# Designing a minibinder for ribosomal RNA large subunit methyltransferase H

A surface that mixes oily side chains with charged ones sets a binder a double problem: it must cover the nonpolar patches without stripping water from polar groups and leaving them unpaired. The site studied here, on ribosomal RNA large subunit methyltransferase H from Synergistales, is such a surface.

Target sequence: MKVRIRVVGAPKTHYYREGMEDYLRRLQKYLPVSLEFVREKSGRSDKARAVREESLNLLDGVPERDHVVLLDVKGQARGSVEFSKWLYRVLGQTRGSLVFCIGGPYGVSRKLIDRADSRISLSSMTLPHEMCLLLLLEQLYRAATIQAGGSYHH

The starting binder has 63 residues and meets the target with two helices and the loop between them.

Starting sequence: SEEEREEIEERAGEMAWEYMKRKTGGINNLANFTSEQLWEFAELVNALAKALKEEAERRRRRR

Predicted starting complex, target first:
Amino acid sequence: MKVRIRVVGAPKTHYYREGMEDYLRRLQKYLPVSLEFVREKSGRSDKARAVREESLNLLDGVPERDHVVLLDVKGQARGSVEFSKWLYRVLGQTRGSLVFCIGGPYGVSRKLIDRADSRISLSSMTLPHEMCLLLLLEQLYRAATIQAGGSYHH
Amino acid sequence: SEEEREEIEERAGEMAWEYMKRKTGGINNLANFTSEQLWEFAELVNALAKALKEEAERRRRRR
């Protein structure tokens, strides 16, 4: 897939899961997206090790040529039109895949931060991880409809 | 604790979900919410989680 989303932890509640599945289905028509879940390692004993393992797994099988995007509240925020323009410019310029990474509850490793080619923010407020994934999928769908001239974006 | 935190956040999510279903007239798939409704849902989850955490702390201090 040209666009890959890698997330620490799968959605556990039905309304997040159903919403996610709906957006993925809608996206297939416009922008093929693969969604991959990395096992959450956030036990209570060694959080630093959990974060390192999660971050390594997020990058597993991600070659140097891929454009890695880290979702981070401190990343660059864009309005929907600017996000769509950025997305399709990067897709057109990237030799590999565009890989969105969503870390676990305790953050990501230094290696993942250093590897990321872009850091973006969807919201100034901290969100549950299930919400982060859902909102990313909504923004990707919105960006795709903007690019195609659809009426979803208002 | 981590279990207590997860339970509070799950409860907040369920409360917010039930409220939004009623407010939207029965929309039962988050993908059918408008952008404004999605952001309202997110804000409500955060607000409810904060309130439940504060109440749990208040109860501990009264024991």

Each mutant is made from the best design so far, the incumbent, and compared with it. All structures and binding outcomes here are computed predictions, not measurements.

## Mutant 1

Should Phe41 to Glu with Asn46 to Asp be considered a gain-of-binding mutant? No, it is predicted to lose binding heavily.

In the incumbent's second helix, Phe41 rests against target Tyr15, Tyr16 and Met131, while Asn46 hydrogen-bonds to the backbone of target Thr126. The mutant cannot be placed reliably on the target. Burying glutamate among nonpolar groups is probably costly, and aspartate lacks asparagine's hydrogen-bond donor, so either change could be responsible.

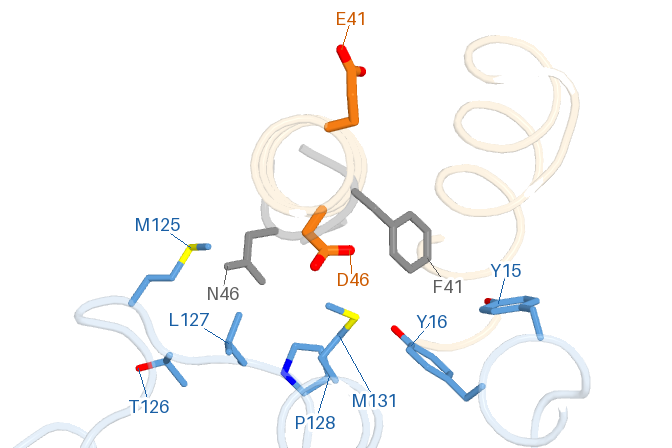
Phe41 to Glu and Asn46 to Asp are overlaid on the incumbent's pose, with old side chains gray, new ones orange and target residues, including Tyr15, Tyr16, Thr126 and Met131, blue. Each close-up shows one of several predicted models, with close polar atoms joined by dashes; the text goes by what most predictions agree on, which may be fewer bonds.

## Mutant 2

Do Glu3 to Phe, Leu30 to Met and Phe41 to Met make this a weaker binder? Yes, a far weaker one is predicted.

Binder Glu3 has no lasting contact, but Leu30 reaches from the loop to target Tyr15, Tyr16 and Leu134, sharing the tyrosines with binder Phe41. No dependable complex emerges for the mutant. Both methionines are nonpolar, which suggests that shape and rigidity may matter as well as oiliness.

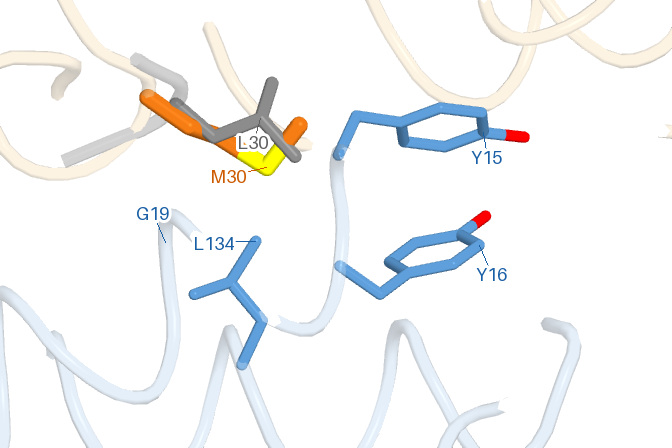
Leu30 to Met is shown beside target Tyr15, Tyr16, Gly19 and Leu134.

## Mutant 3

Would Met15 to Glu with Trp17 to Tyr hurt how this binder sticks to the target? Yes, the pair is predicted to hurt badly.

Both lie in the binder's first helix, where Trp17 leans on target Tyr15 and Met15 makes no consistent contact. The mutant's position is uncertain, and the contacts do not reveal whether the smaller ring, the new charge or their combination is at fault.

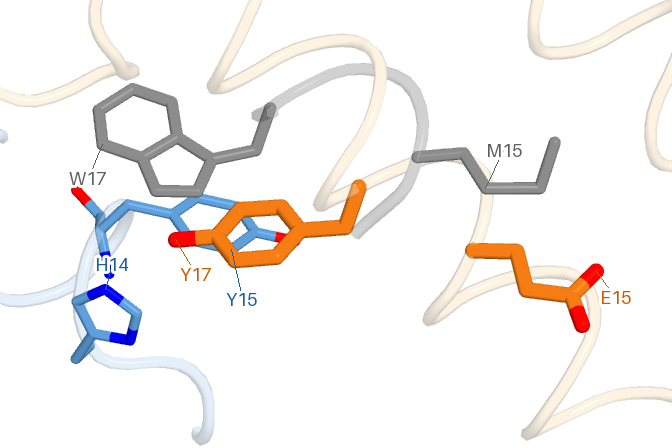
Trp17 to Tyr and Met15 to Glu are overlaid on the incumbent's pose near target His14 and Tyr15.

## Mutant 4

Should Gly13 to Tyr with Asn32 to Gln go into the affinity-maturation round? No; in the prediction, they severely undermine binding.

Binder Gly13, in the first helix, makes a backbone hydrogen bond to target Tyr15, and binder Asn32 bonds to target Arg26 from the loop. The mutant finds no convincing fit. A tyrosine ring may be too large for so close an approach, and the longer glutamine may misplace its amide.

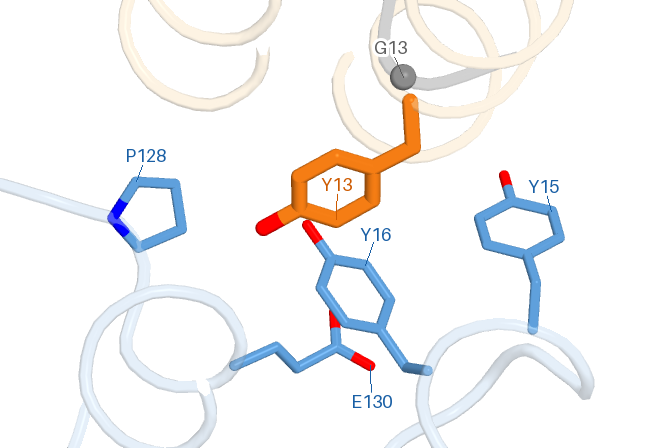
Gly13 to Tyr is shown with target Tyr15, Tyr16, Pro128 and Glu130.

## Mutant 5

Would the mutant with Asn29 to Ser, Ser35 to Ile and Phe41 to Trp be preferred over the incumbent? No, the incumbent is predicted to bind far better.

Binder Asn29 hydrogen-bonds to target Asp22, and binder Ser35 grazes target Glu138 and Arg142. With no trustworthy mutant structure, several explanations remain: serine may fall short of Asp22, isoleucine may suit its charged neighbours poorly, or tryptophan may overfill the phenylalanine's space.

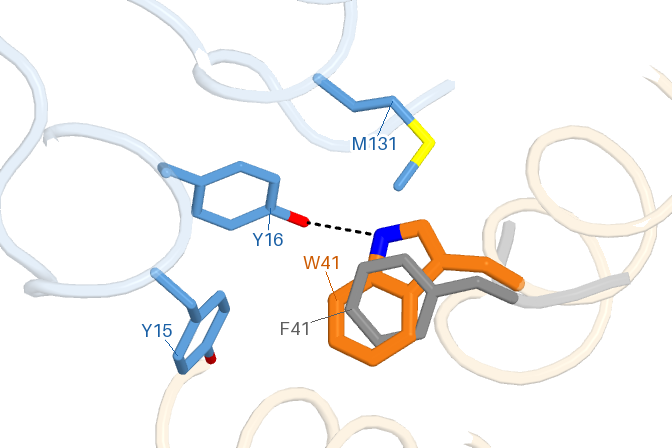
Phe41 to Trp is shown against target Tyr15, Tyr16 and Met131.

## Mutant 6

Should Glu3 to Gln with Ala31 to Arg count as a gain-of-binding mutant? No, a large loss of binding is predicted.

Binder Ala31 nestles against target Asp22 and Tyr23, with its backbone hydrogen-bonded to target Arg26. The mutant has no clear binding mode. A long, positive arginine could crowd this spot and repel Arg26, making it a likelier cause than the change at binder position 3, away from the contacts.

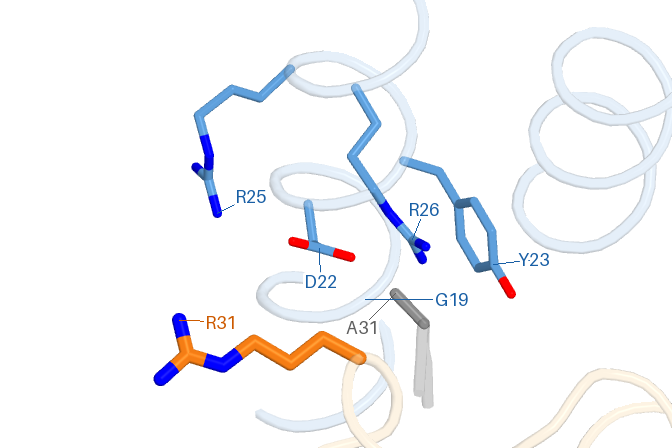
Ala31 to Arg is shown with target Asp22, Tyr23 and Arg26.

## Mutant 7

Do Glu3 to Val and Leu30 to Gly weaken this binder? Yes, predicted binding is much weaker.

Glycine removes the side chain that meets target Tyr15, Tyr16 and Leu134, and it makes the binder's loop more flexible. Either effect could explain why the mutant has no well-defined placement, although a contribution from the valine cannot be excluded.

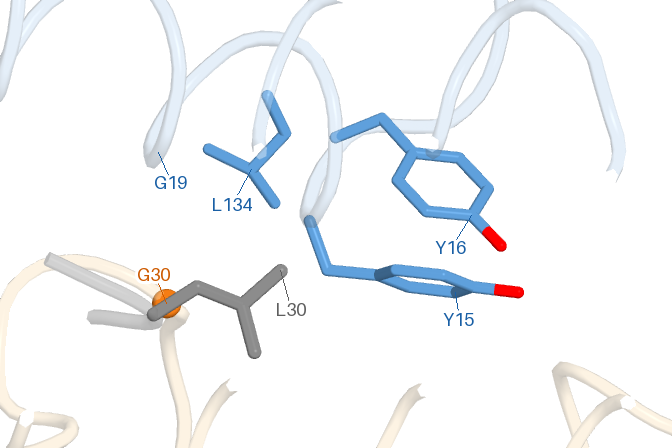
Leu30 to Gly is shown near target Tyr15, Tyr16, Gly19 and Leu134.

## Mutant 8

Would Glu2 to Asp, Glu14 to Asp and Leu38 to Ile hurt the binder's hold on the target? Yes, they are predicted to hurt it greatly.

In the first helix, Glu2 hydrogen-bonds to target Tyr106 and Glu14 brushes target Tyr15. In the second, Leu38 lies against target Leu135 and Glu138. Each change preserves chemical class, yet no reliable complex results. Isoleucine's branch near the backbone may fit poorly, but the cause is unresolved.

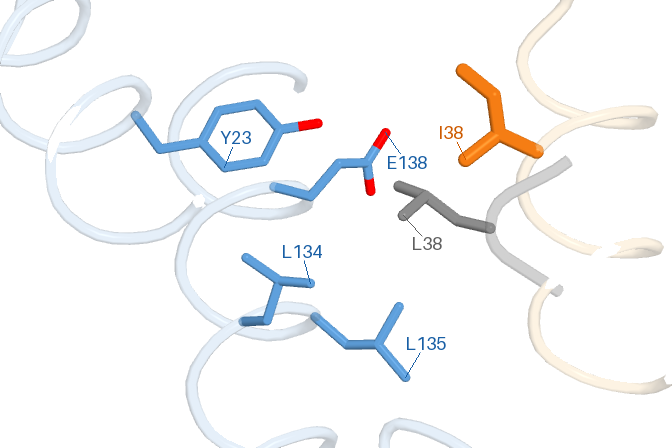
Leu38 to Ile is overlaid on the incumbent's pose beside target Tyr23, Leu134, Leu135 and Glu138.

## Mutant 9

Should Phe41 to Asn with Glu43 to Asp enter affinity maturation? No; modelled binding falls sharply.

Asparagine puts a small polar group where the binder's ring meets target Tyr15, Tyr16 and Met131. Aspartate shortens the side chain lying along target Met125. The mutant's docking is uncertain, plausibly because both changes take away nonpolar contact surface.

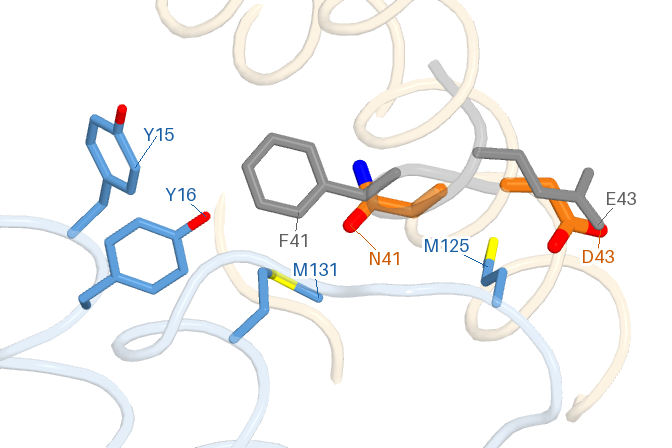
Phe41 to Asn and Glu43 to Asp are overlaid on the incumbent's pose with target Tyr15, Tyr16, Met125 and Met131.

## Mutant 10

Would Asn29 to Gln with Phe41 to Arg be preferred over the incumbent for engaging the target? No, the incumbent is expected to bind far better.

Glutamine lengthens the binder side chain that bonds to target Asp22, and arginine brings a charge to the patch around target Met131. No credible arrangement is found. Arginine can stack on tyrosines, but here that may not repay the cost of burying it.

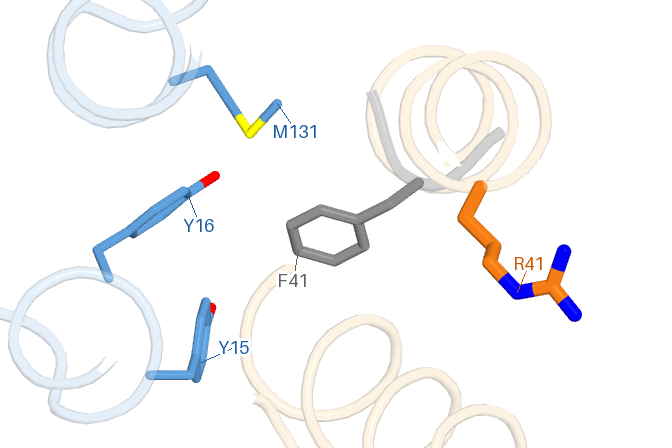
Phe41 to Arg is overlaid on the incumbent's pose against target Tyr15, Tyr16 and Met131.

## Mutant 11

Should Trp17 to Val, Leu30 to Ile and Glu43 to Leu together be considered a gain in binding? No, the computed loss is large.

The original binder residues touch target Tyr15 from positions 17 and 30, and target Met125 from position 43. Their replacements cannot be located with confidence. Valine offers much less surface than tryptophan and isoleucine reshapes the loop contact, so poorer coverage of Tyr15 is one possible cause.

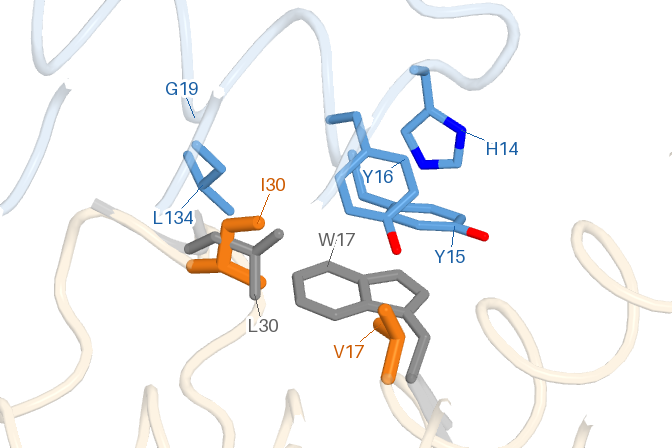
Leu30 to Ile and Trp17 to Val are shown with target His14, Tyr15, Tyr16 and Leu134.

## Mutant 12

Do Asn29 to Gln and Ala42 to Glu make this a weaker binder? Yes, it is predicted to be far weaker.

Binder Ala42 points its methyl group from the second helix at target Met131. Glutamate adds bulk and charge there, which may be why the mutant lacks a settled position. Glutamine could also disturb the bond to target Asp22.

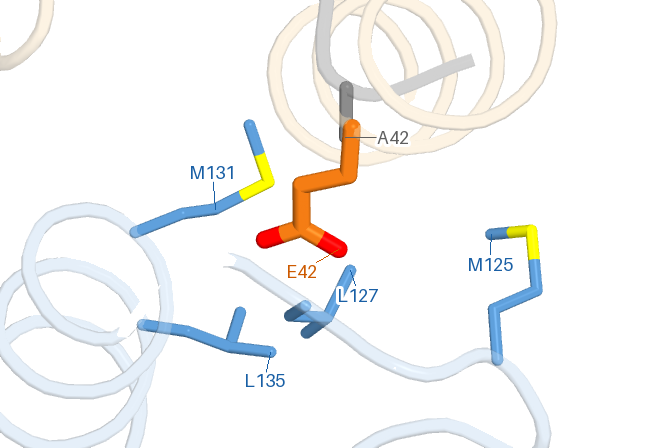
Ala42 to Glu is shown among target Met125, Leu127, Met131 and Leu135.

## Mutant 13

Would Glu14 to Asp with Leu38 to Gln hurt how the binder sticks? Yes, the pair is predicted to hurt.

The binder docks differently. Whereas its Leu38 meets target Leu135 and Glu138, Gln38 lies against target Leu35, Glu36 and Phe37, hydrogen-bonding to the Phe37 backbone. Binder position 14 trades a glancing contact with target Tyr15 for salt bridges to target Arg39 and Lys41. These polar contacts apparently do not make up for the original fit.

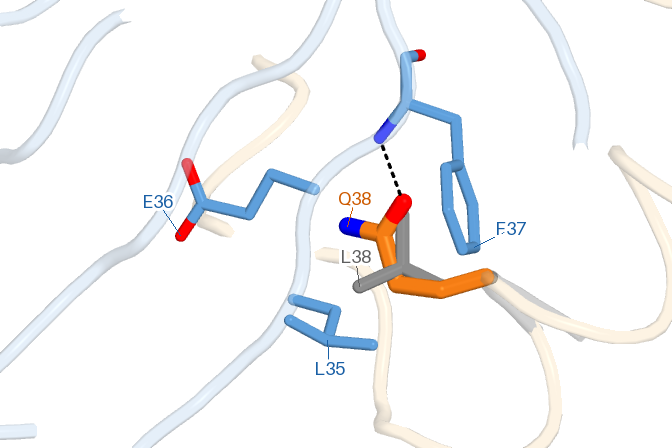
Leu38 to Gln is shown near target Leu35, Glu36 and Phe37, with the incumbent overlaid on the mutant's pose.

## Mutant 14

Should Glu3 to Arg, Leu30 to Lys and Glu43 to Leu go into affinity maturation? No; they are predicted to undermine binding severely.

Lysine brings a charge to where binder Leu30 meets target Tyr15, Tyr16 and Leu134, a plausible reason that no dependable complex appears. The leucine also alters the side chain facing target Met125, and the arginine reverses a charge outside the interface, so the blame may be shared.

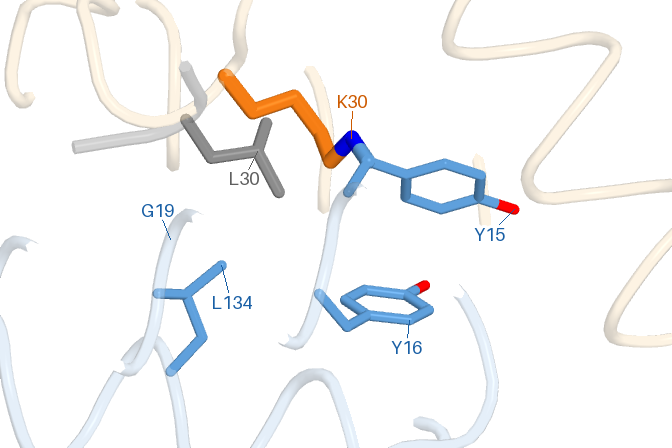
Leu30 to Lys is shown beside target Tyr15, Tyr16, Gly19 and Leu134.

## Mutant 15

Would Glu2 to Asp with Leu30 to Pro be preferred over the incumbent? Yes, it is predicted to bind far better, and both changes are carried forward in a new incumbent.

Binder Asp2 keeps the hydrogen bond to target Tyr106, fits against that residue and target Ser42 and Gly43, and adds bonds to the backbone of Gly43 and Arg44. Binder Pro30 retains target Tyr15 and Leu134 while exchanging Tyr16 for Gly19. Elsewhere, binder Asn29 now touches target Glu18, and binder Val45 meets target Pro128 and Met131.

Proline may hold the loop in a suitable shape while staying nonpolar, and aspartate is a good partner for backbone amides. Neither is tested alone, and Asp2 does not rescue mutant 8.

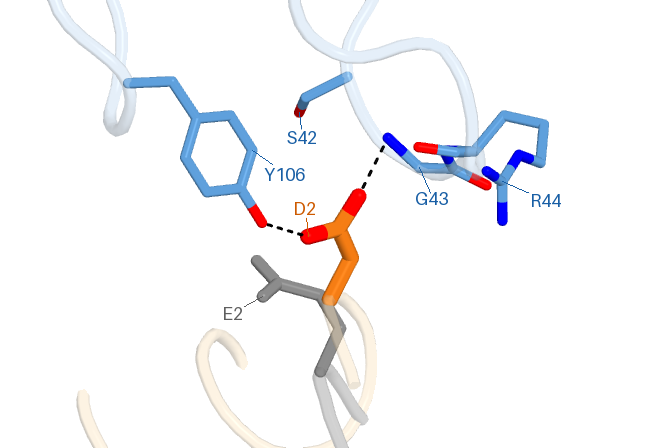
Glu2 to Asp is shown with target Ser42, Gly43, Arg44 and Tyr106.

## Mutant 16

Should Glu10 to Met with Asn29 to Thr be considered a gain-of-binding mutant? No, it is predicted to lose binding.

Binder Glu10, in the first helix, only skims target Thr13 and Tyr15, whereas Met10 settles against target Lys12 and Thr13. In the loop, however, Thr29 merely grazes target Glu18 and Gly19, and binder Pro30 loses its contact with Gly19. The branched threonine may unseat the loop enough to outweigh any benefit from methionine.

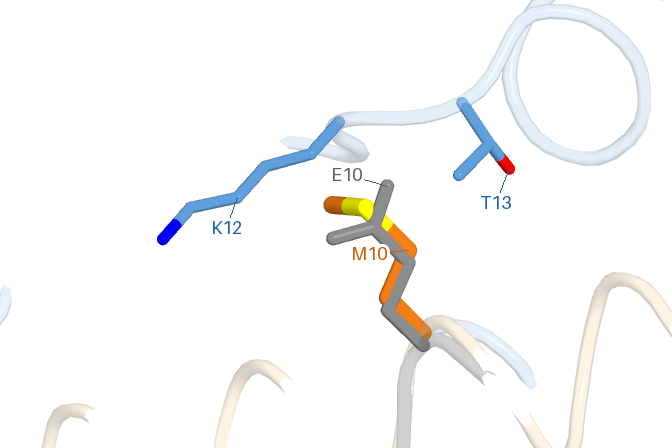
Glu10 to Met is shown beside target Lys12 and Thr13.

## Mutant 17

Do Arg5 to Ser, Glu14 to Leu and Phe41 to Arg weaken the binder? Yes, modelled binding is far weaker.

The incumbent's Arg5, in the first helix, forms a salt bridge with target Glu40 and rests on target Pro105, while its Glu14 backbone bonds to target Tyr15. The mutant cannot be positioned reliably. Serine cannot supply that salt bridge, and arginine again puts a charge toward target Tyr15, Tyr16 and Met131, so both are likely liabilities.

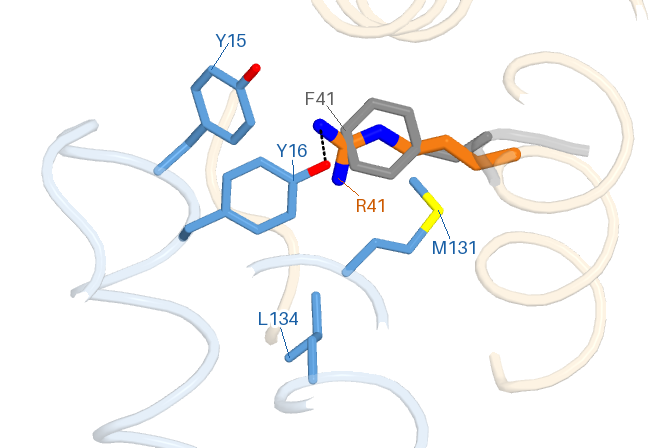
Phe41 to Arg is shown with target Tyr15, Tyr16, Met131 and Leu134.

## Mutant 18

Would Pro30 to Met, Ala42 to Leu and Val45 to Tyr hurt how this binder sticks? Yes, they are predicted to hurt.

Binder Met30 touches target Tyr15, Tyr16 and Leu134, as the original leucine does. On the second helix, Leu42 meets target Met125 and Leu127 instead of Met131, and Tyr45 keeps target Pro128 but also loses Met131.

Hydrogen bonds appear from binder Glu6, Ala31 and Asn46 to target Tyr106, Tyr23 and Thr126, respectively, while binder Asp2 lets go of target Ser42 and Gly43. Such distant effects suggest that the larger side chains shift how the binder sits.

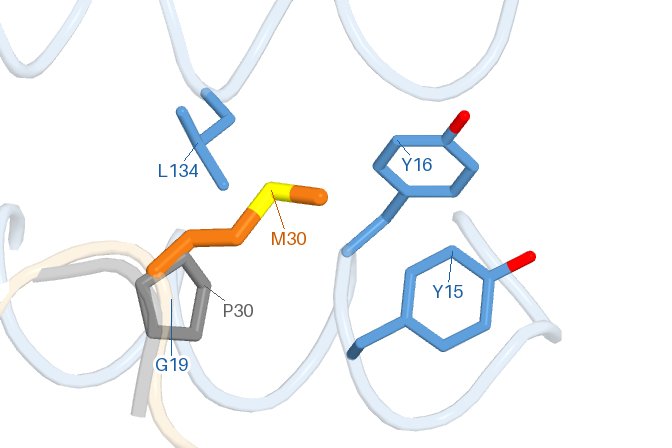
Pro30 to Met is shown near target Tyr15, Tyr16, Gly19 and Leu134.

## Mutant 19

Should Gly13 to Ser, Trp17 to Tyr and Ala49 to Met go into the affinity-maturation round? Yes; they are predicted to boost binding, and all three are kept.

Where glycine offers a backbone bond, binder Ser13 fits against target Tyr15 and Tyr16 and hydrogen-bonds to the latter. Binder Tyr17 touches target His14 as well as Tyr15, and Met49 reaches from the second helix to target Pro128, which alanine does not. Binder Asn29 gains a bond to the backbone of target Gly19 as Pro30 loses touch with that glycine, and binder Ala42 adds target Leu135.

Broader coverage may explain the gain, but no single change can claim it. Tyr17 also appears in mutant 3, showing that a change in a losing combination need not be harmful itself.

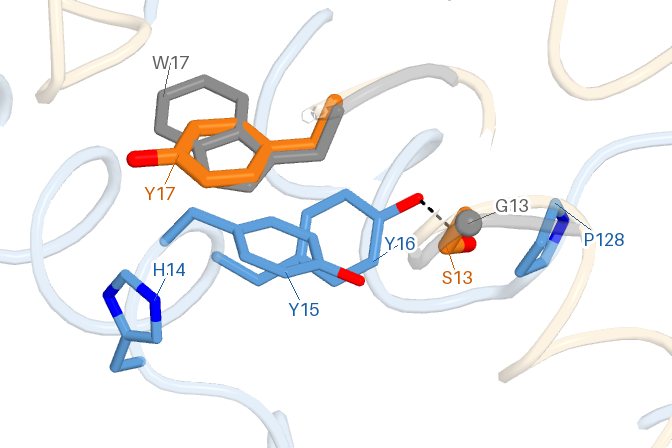
Gly13 to Ser and Trp17 to Tyr are shown with target His14, Tyr15, Tyr16 and Pro128.

## What the target wants from a binder

Mutant 19 is the best design overall and is predicted to bind far better than the start. It carries Glu2 to Asp, Gly13 to Ser, Trp17 to Tyr, Leu30 to Pro and Ala49 to Met.

Final sequence: SDEEREEIEERASEMAYEYMKRKTGGINNPANFTSEQLWEFAELVNALMKALKEEAERRRRRR

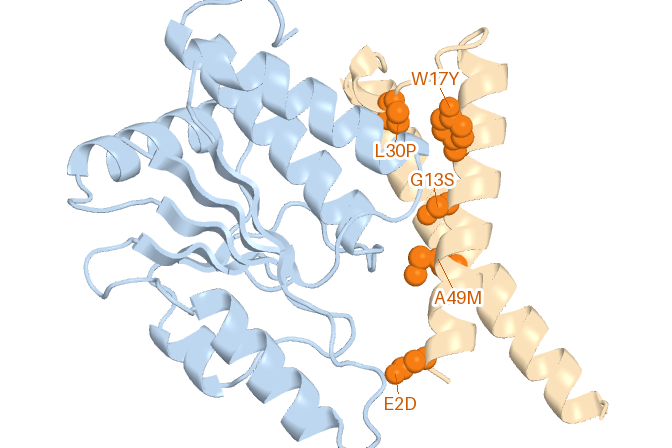
The final complex is shown with the target pale blue, the binder pale orange and side chains that differ from the start as orange spheres.

The predictions favor a nonpolar face on the binder's second helix. Phe41 sits against target Tyr15, Tyr16 and Met131, while binder Leu38, Trp39, Ala42, Val45 and Met49 cover the patch that includes target Met125, Pro128, Met131 and Leu135. Around target Tyr15, they favor a small serine at binder position 13, an aromatic ring at 17 and a rigid proline at 30.

Polar partners surround this core. Binder Asp2 bonds to target Gly43 and Tyr106, binder Arg5 and Glu6 pair with target Glu40 and Lys12, and the binder's Asn29, Ala31 backbone and Asn32 engage target Asp22 and Arg26.

Because changes always come in groups, the cautions are inferences. The predictions disfavor replacing binder Phe41 or Leu38, placing charge at positions 30, 31 or 42, and adding much bulk at 13, 31, 42 or 45. They favor keeping the closely fitted core and extending contacts around its edge.